# Designing a minibinder against a DUF4145 domain

The binder covers a mostly helical surface of a DUF4145 domain-containing protein from Hyphomicrobiales, where hydrophobic side chains lie beside charged ones. All structures and binding outcomes here come from computation, not measurement.

Target: MSDLFGDEMNWLDDTPSADPAIQVEYKAALGGFLVQFNALENMLADILEMSFRSLKRRDLYRGNEPFEKRLMTLELVGLALPRMHTPNFPELRSLADERNKLAYGHFDQNPYSGEYRVISRGGVARELSAAQIRALEDRALVAWNDVRSCLAFHWFDPDGSMLRRDE

Starting binder: MIEVIKAILEAFAEFTGDLEEFLEFLRKFERRLDELKESGEMSDETYEELLEFMQDVEDQFMRRMRRREEQ

This is the structural model for those sequences.
């Protein structure tokens, strides 16, 4: 049976289908990354609020701003607190870009191979596996620990140098 | 957003009494604003307004430092 129109009348019976486990794994990976990224967002909100408290300007903290604006604000307020430990801002921006592609992009699954690709708002298509999304989750976890360490150091500076800046 | 950034500049200027620390802060702050403009995260209008404001903050700080030295 050929794959042309005669084949077209029979290809429904002979067409391979993608392994359904691929979609299940893909959804799990996507959920895992987005949940971890949300944890990262919450940790950044905490360090930003703390930074404003250190300037005696907690009133400037806005709890509902987009992640990208929080990054900009944190980076600038951190310059006013020169002894404050700062997160890896380039990595945080890179992760936010990846989150936006996955949260707002169009997903297309090949019905034969089961492989996914993501089409961004700019029209750029990218093949993206569940394993690659889990790697993004791992990066988000590392970033979460980095931010948490910056926050912990801010509170527990043993020589008190950051406390003098807070005044 | 621009009001928050201006408030950060004012807070630091009020917080520090050291000229070298203040000038280093302004240099770092301006460099970061340049990067935000280049990345598109900050509009040209906001960038220019903040540069003008930074100059105002610097002028006020320098007048304050000169007054203290004269006493």
């Amino acid at each position: 049976m050929s794959d042309l129109f005669g084949d077209e009348m029979n290809w429904l019976d002979d067409t391979p289908s993608a392994d359904p486990a691929i979609q299940v794994e893909y959804k799990a990976a996507l959920g895992g990354f987005l949940v971890q990224f949300n944890a990262l967002e919450n940790m950044l909100a905490d360090i930003l609020e703390m930074s404003f408290r250190s300037l005696k300007r907690r009133d400037l903290y806005r709890g509902n701003e987009p992640f990208e604006k929080r990054l900009m604000t944190l980076e600038l307020v951190g310059l006013a607190l020169p002894r404050m430990h700062t997160p890896n801002f380039p990595e945080l921006r890179s992760l936010a870009d990846e989150r936006n592609k996955l949260a707002y992009g169009h997903f297309d699954q090949n019905p034969y191979s089961g492989e996914y690709r993501v089409i961004s708002r700019g029209g750029v298509a990218r093949e993206l596996s569940a394993a690659q999304i889990r790697a993004l989750e791992d990066r988000a976890l590392v970033a979460w620990n980095d931010v948490r360490s910056c926050l912990a150091f801010h509170w527990f500076d043993p020589d008190g140098s950051m406390l003098r800046r807070d005044e | 957003m621009i009001e928050v950034i201006k408030a950060i500049l004012e807070a630091f200027a009020e917080f520090t009494g050291d000229l070298e620390e203040f000038l280093e802060f302004l240099r770092k702050f301006e460099r970061r604003l340049d990067e935000l403009k280049e990345s598109g995260e900050m509009s040209d209008e906001t960038y220019e307004e903040l540069l003008e404001f930074m100059q105002d903050v610097e002028d006020q700080f320098m007048r304050r430092m000169r007054r203290r030295e004269e006493q």

Residues named with numbers below 50 are the binder's, and the rest are the target's. Each mutant is compared with the baseline, the best design so far.

## 1. F29M

If we introduce F29M, does binding go down?

Prediction: No, it holds about steady.

On binder helix 2, F29 rests against target L76 and L79. Methionine keeps only L79 and the pose shifts, yet the ring seems dispensable. The baseline stays.

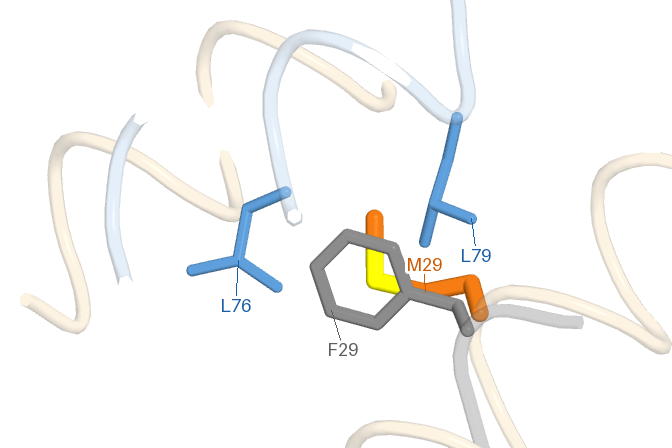
F29M near target L76 and L79, with the old side chain gray, the new one orange and target residues blue. Here and below, any dashes link polar atoms that lie close in one sampled model; the discussion ignores those that don't recur across predictions.

## 2. I8T

What's the likely effect of I8T?

Prediction: Likely a loss in binding.

I8, on helix 1, nestles against target F52, L76 and V77, while threonine reaches only V77. A smaller, polar side chain probably suits this greasy patch poorly. The edit is dropped.

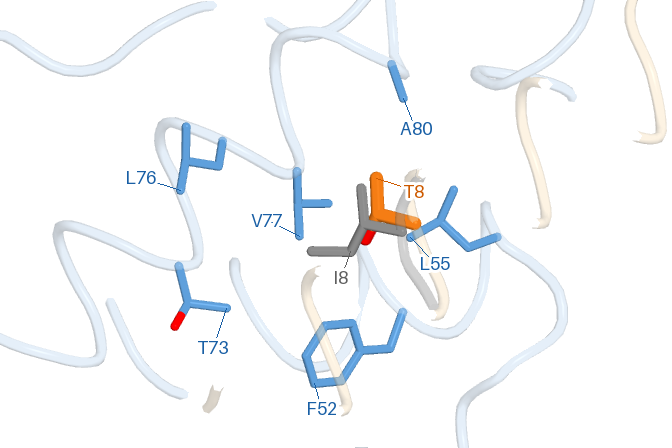
I8T with target F52, L76 and V77.

## 3. E41V

What is the expected effect of E41V on binding?

Prediction: Expected to diminish binding.

Loop residue E41 forms a salt bridge with target R93. Valine touches that arginine but cannot pair with its charge, which may explain the loss. Glutamate stays.

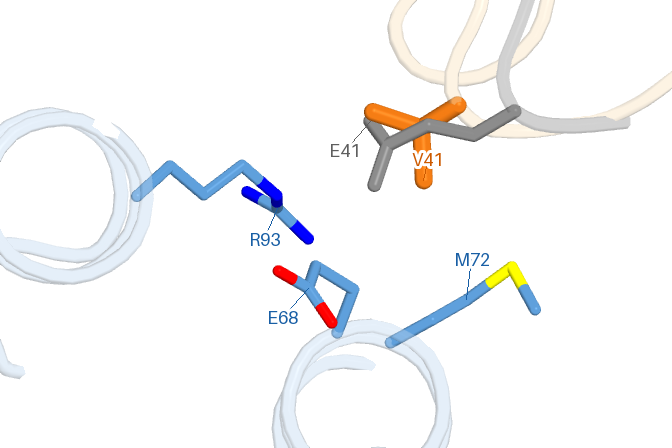
E41V with target E68, M72 and R93.

## 4. K28R

A quick check on K28R: gain, loss, or wash?

Prediction: A wash.

Lysine and arginine both lean on target L79 from helix 2. Each offers a long chain with a positive tip, so they appear interchangeable here. The baseline keeps lysine.

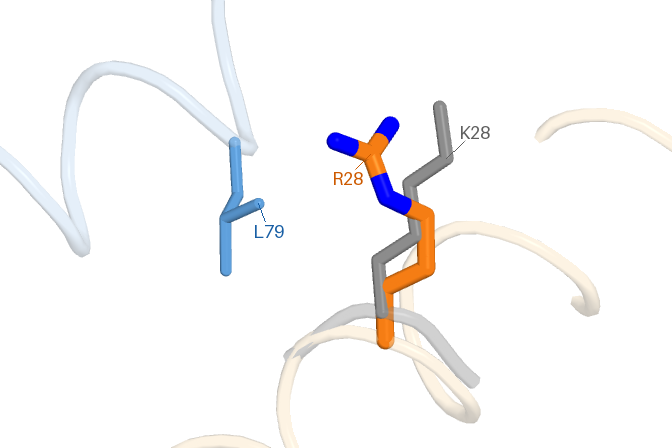
K28R beside target L79.

## 5. F15R and F29M

Is the F15R/F29M mutant a weaker or stronger partner for the target?

Prediction: Stronger, it appears.

On helix 1, F15 lies against target R165, whereas arginine hydrogen-bonds to the backbone of A80. M29 again touches only L79. Since F29M alone changes little, F15R probably supplies the gain, at least in this pairing. Both edits enter the baseline.

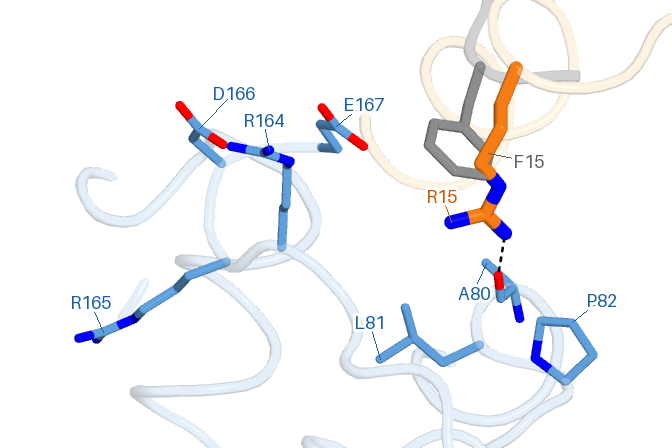
F15R with target A80, L81, P82 and R165.

## 6. F25Y

Is F25Y likely to hurt the interaction?

Prediction: Yes, it likely hurts it badly.

Both rings sit on target L79 and A80 from helix 2, though binder I8 loses L76. The contacts hardly explain so large a drop, but the added hydroxyl may be costly in a nonpolar spot. Phenylalanine stays.

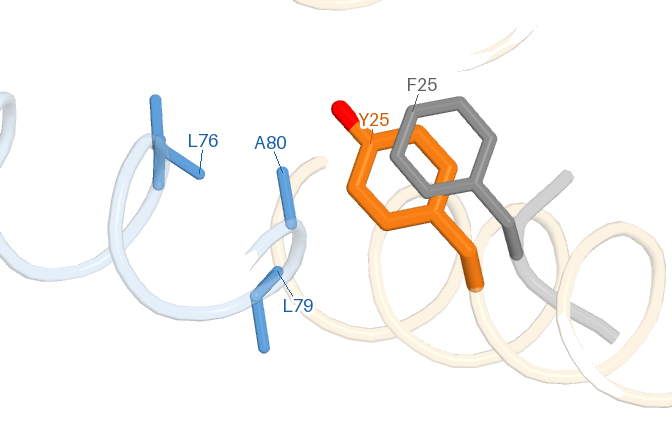
F25Y with target L76, L79 and A80.

## 7. V4L and M29F

If we introduce V4L and M29F, does binding go down?

Prediction: Yes, it drops sharply.

On helix 1, leucine adds target L60 to valine's contact with F52, and F29 regains L76. Meanwhile, binder I8 loses L76 and M1 trades M72 for E65. Two bulkier residues may disturb the fit, but neither can be blamed alone. Neither is kept.

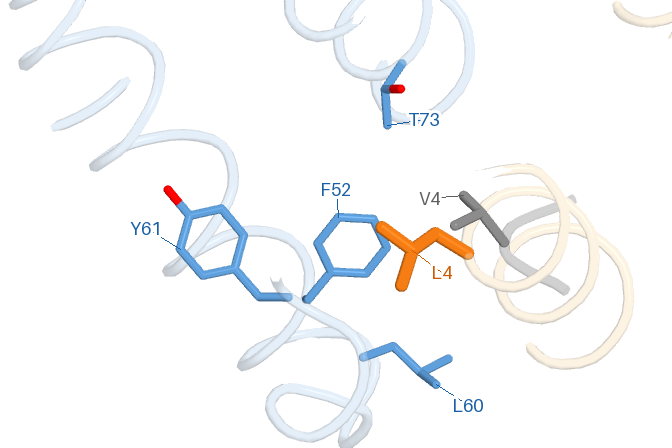
V4L with target F52, L60 and T73.

## 8. V4F and F12W

What's the likely effect of V4F with F12W?

Prediction: Likely a large loss in binding.

In the baseline, V4 meets target F52 and F12 meets A80. With both helix 1 residues enlarged, no reliable binding pose emerges, so crowding is only a guess. Both edits are dropped.

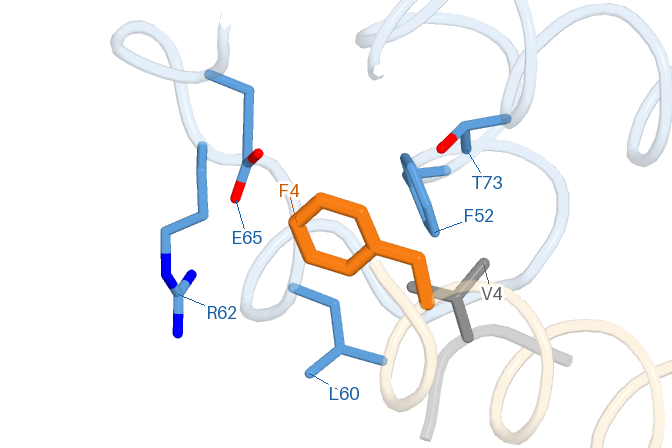
V4F with target F52, L60 and T73.

## 9. A7E and R15F

What is the expected effect of A7E with R15F?

Prediction: Expected to diminish binding greatly.

A7, on helix 1, touches target R57, and R15 bonds to the A80 backbone. Phenylalanine cannot make that side-chain hydrogen bond, but the mutant's placement is too uncertain to reveal new contacts or assign blame. The baseline stands.

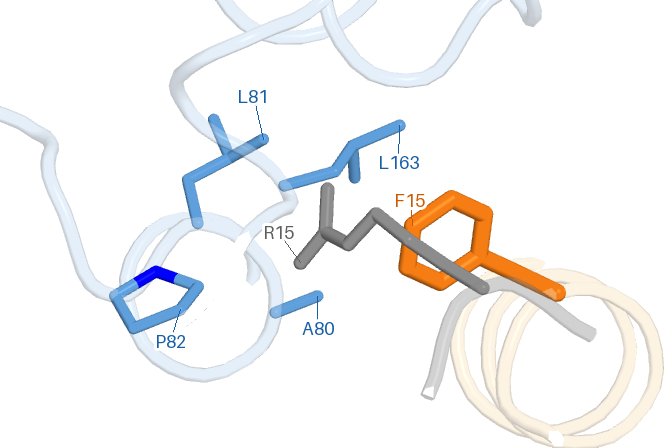
R15F with target A80, L81 and P82.

## 10. A7G

And A7G: gain, loss, or wash?

Prediction: Gain.

Alanine presses on target R57, while glycine only grazes R57 and L60. Binder I8 recovers F52, and R32 gains packing against E75. Glycine usually destabilizes helices, but removing the methyl may let this one settle better. A7G joins the baseline.

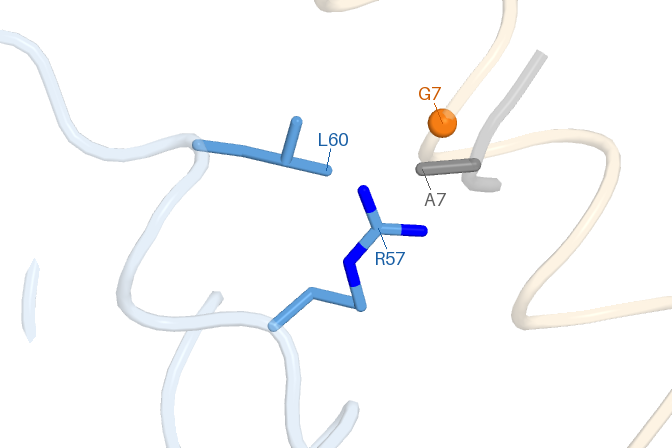
A7G with target R57 and L60.

## 11. A13Q

Is the A13Q mutant a weaker or stronger partner?

Prediction: Apparently neither.

Neither residue makes lasting contact with the target from this helix 1 position, which probably explains the indifference. Alanine stays.

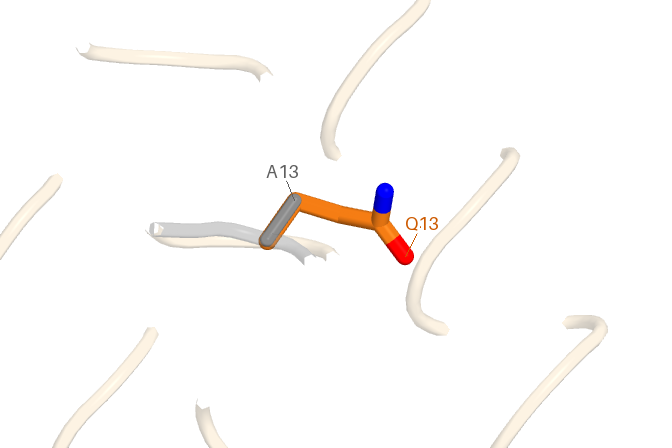
A13Q, with no target residue near enough to draw.

## 12. I5G and I8M

Are I5G and I8M together likely to hurt the interaction?

Prediction: Yes, and probably severely.

On helix 1, I5 covers target L76, and I8 covers F52, L76 and V77. The mutant adopts a different pose, with M8 against A152, F156 and L163, and G5 just brushing F156. The isoleucines probably anchor the original placement, and both stay.

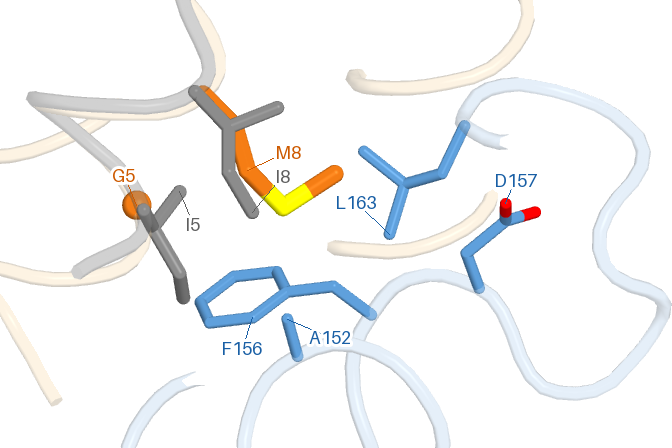
I8M and I5G near target A152, F156 and L163, with the old binder laid onto the new pose.

## 13. V4L and F12A

If we introduce V4L and F12A, does binding go down?

Prediction: No, it goes up.

L4 keeps target F52 and adds T73, while A12 all but gives up A80. Binder I8 loses F52, and L36 loses M72. V4L fares badly alongside M29F, so its value may depend on bulk elsewhere, though neither edit is isolated here. Both enter the baseline.

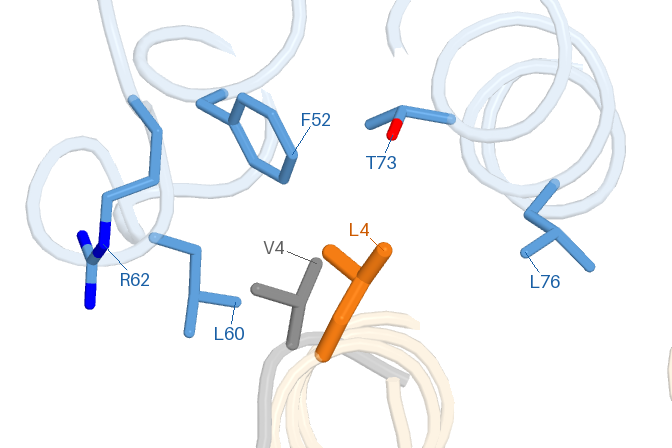
V4L with target F52, T73 and L76.

## 14. R15K and F25H

What's the likely effect of R15K with F25H?

Prediction: Likely a steep loss in binding.

By now R15 only skims target S54, L55, A80 and L81, and lysine skims just the first two. H25 keeps L79 and A80 and hydrogen-bonds to the L79 backbone. Polarity at position 25 is a plausible cause, as with tyrosine, but R15K may contribute. Neither is kept.

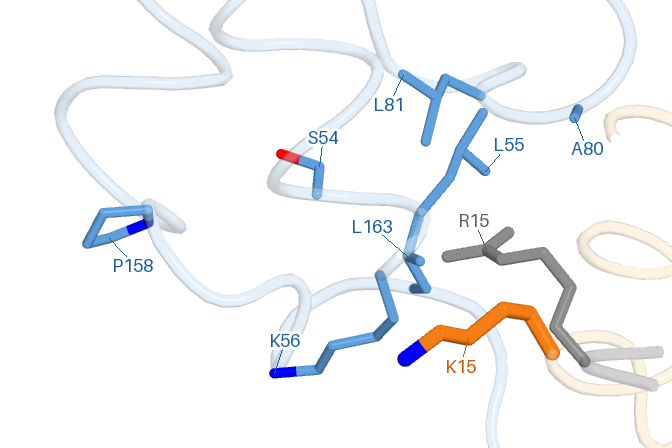
R15K with target S54, L55, A80 and L81.

## 15. L4Y and K28R

What is the expected effect of L4Y with K28R?

Prediction: Expected to diminish binding sharply.

Tyrosine leaves target F52 and T73 to lie against R62 and hydrogen-bond with E65. R28 keeps L79. Since K28R is neutral on an earlier baseline, suspicion falls on tyrosine abandoning leucine's packing site. Both edits are dropped.

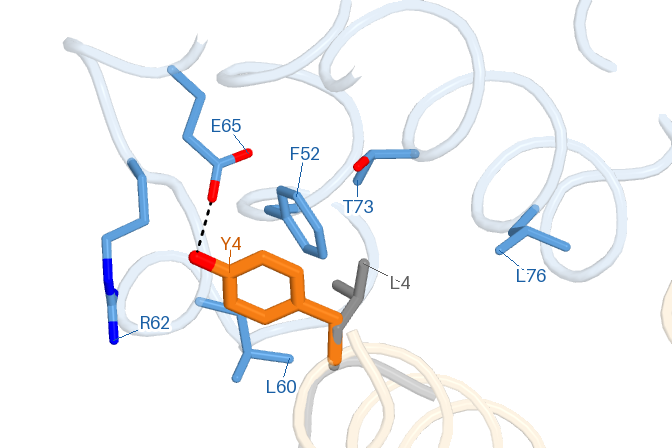
L4Y with target F52, R62, E65 and T73.

## 16. L4F and E21Y

L4F with E21Y: gain, loss, or wash?

Prediction: A large loss.

F4 keeps target T73 but trades F52 for L76. On helix 2, E21 hardly reaches P82, whereas tyrosine packs against R165 and hydrogen-bonds to it. The pose shifts, perhaps to accommodate the rings, and either edit could be responsible. The baseline stands.

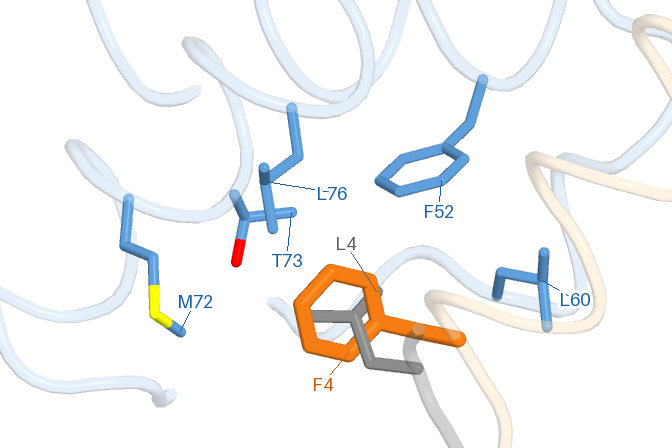
L4F with target F52, T73 and L76.

## 17. E21R and F25Q

Is the E21R/F25Q mutant a weaker or stronger partner?

Prediction: Much weaker, it appears.

R21 loses glutamate's faint touch on target P82. Q25 hydrogen-bonds to the L79 backbone but gives up the ring's packing on L79 and A80. That trade is the likelier cause, though the charge reversal may matter too. Neither edit is kept.

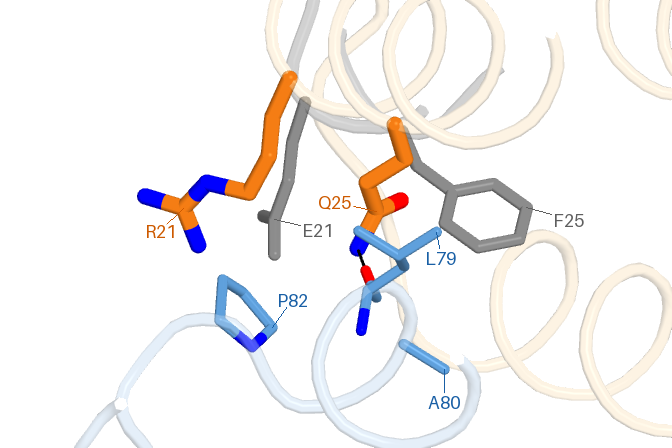
F25Q and E21R with target L79, A80 and P82.

## What this target wants

The best design is mutant 13, carrying V4L, A7G, F12A, F15R and F29M. It is predicted to bind far better than the start, with a confidently modelled interface.

Final binder: MIELIKGILEAAAERTGDLEEFLEFLRKMERRLDELKESGEMSDETYEELLEFMQDVEDQFMRRMRRREEQ

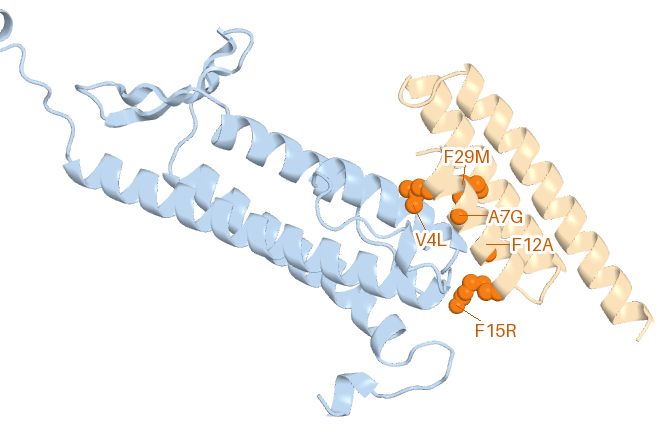
The final complex, with the target pale blue, the binder pale orange and side chains that differ from the start as orange spheres.

The predictions favor a hydrophobic core. On helix 1, L4 covers target F52 and T73, I5 covers L76, and I8 covers L76 and V77. On helix 2, F25 covers L79 and A80, and M29 covers L76 and L79. M1 and A11 extend the packing to M72 and L55.

Around this core, binder E10 pairs with target R57 and R32 with E75, although neither pairing is tested by an edit. Position 28 accepts lysine or arginine. Glutamate is favored over valine at 41, even though its salt bridge is absent from the final model.

The predictions also favor glycine at 7, arginine at 15 and, alongside L4, alanine at 12. They argue against threonine at 8 and against replacing both isoleucines. Every mutant with an aromatic ring at 4 or a more polar residue at 25 fares far worse, even with a new hydrogen bond, though only F25Y is tested alone.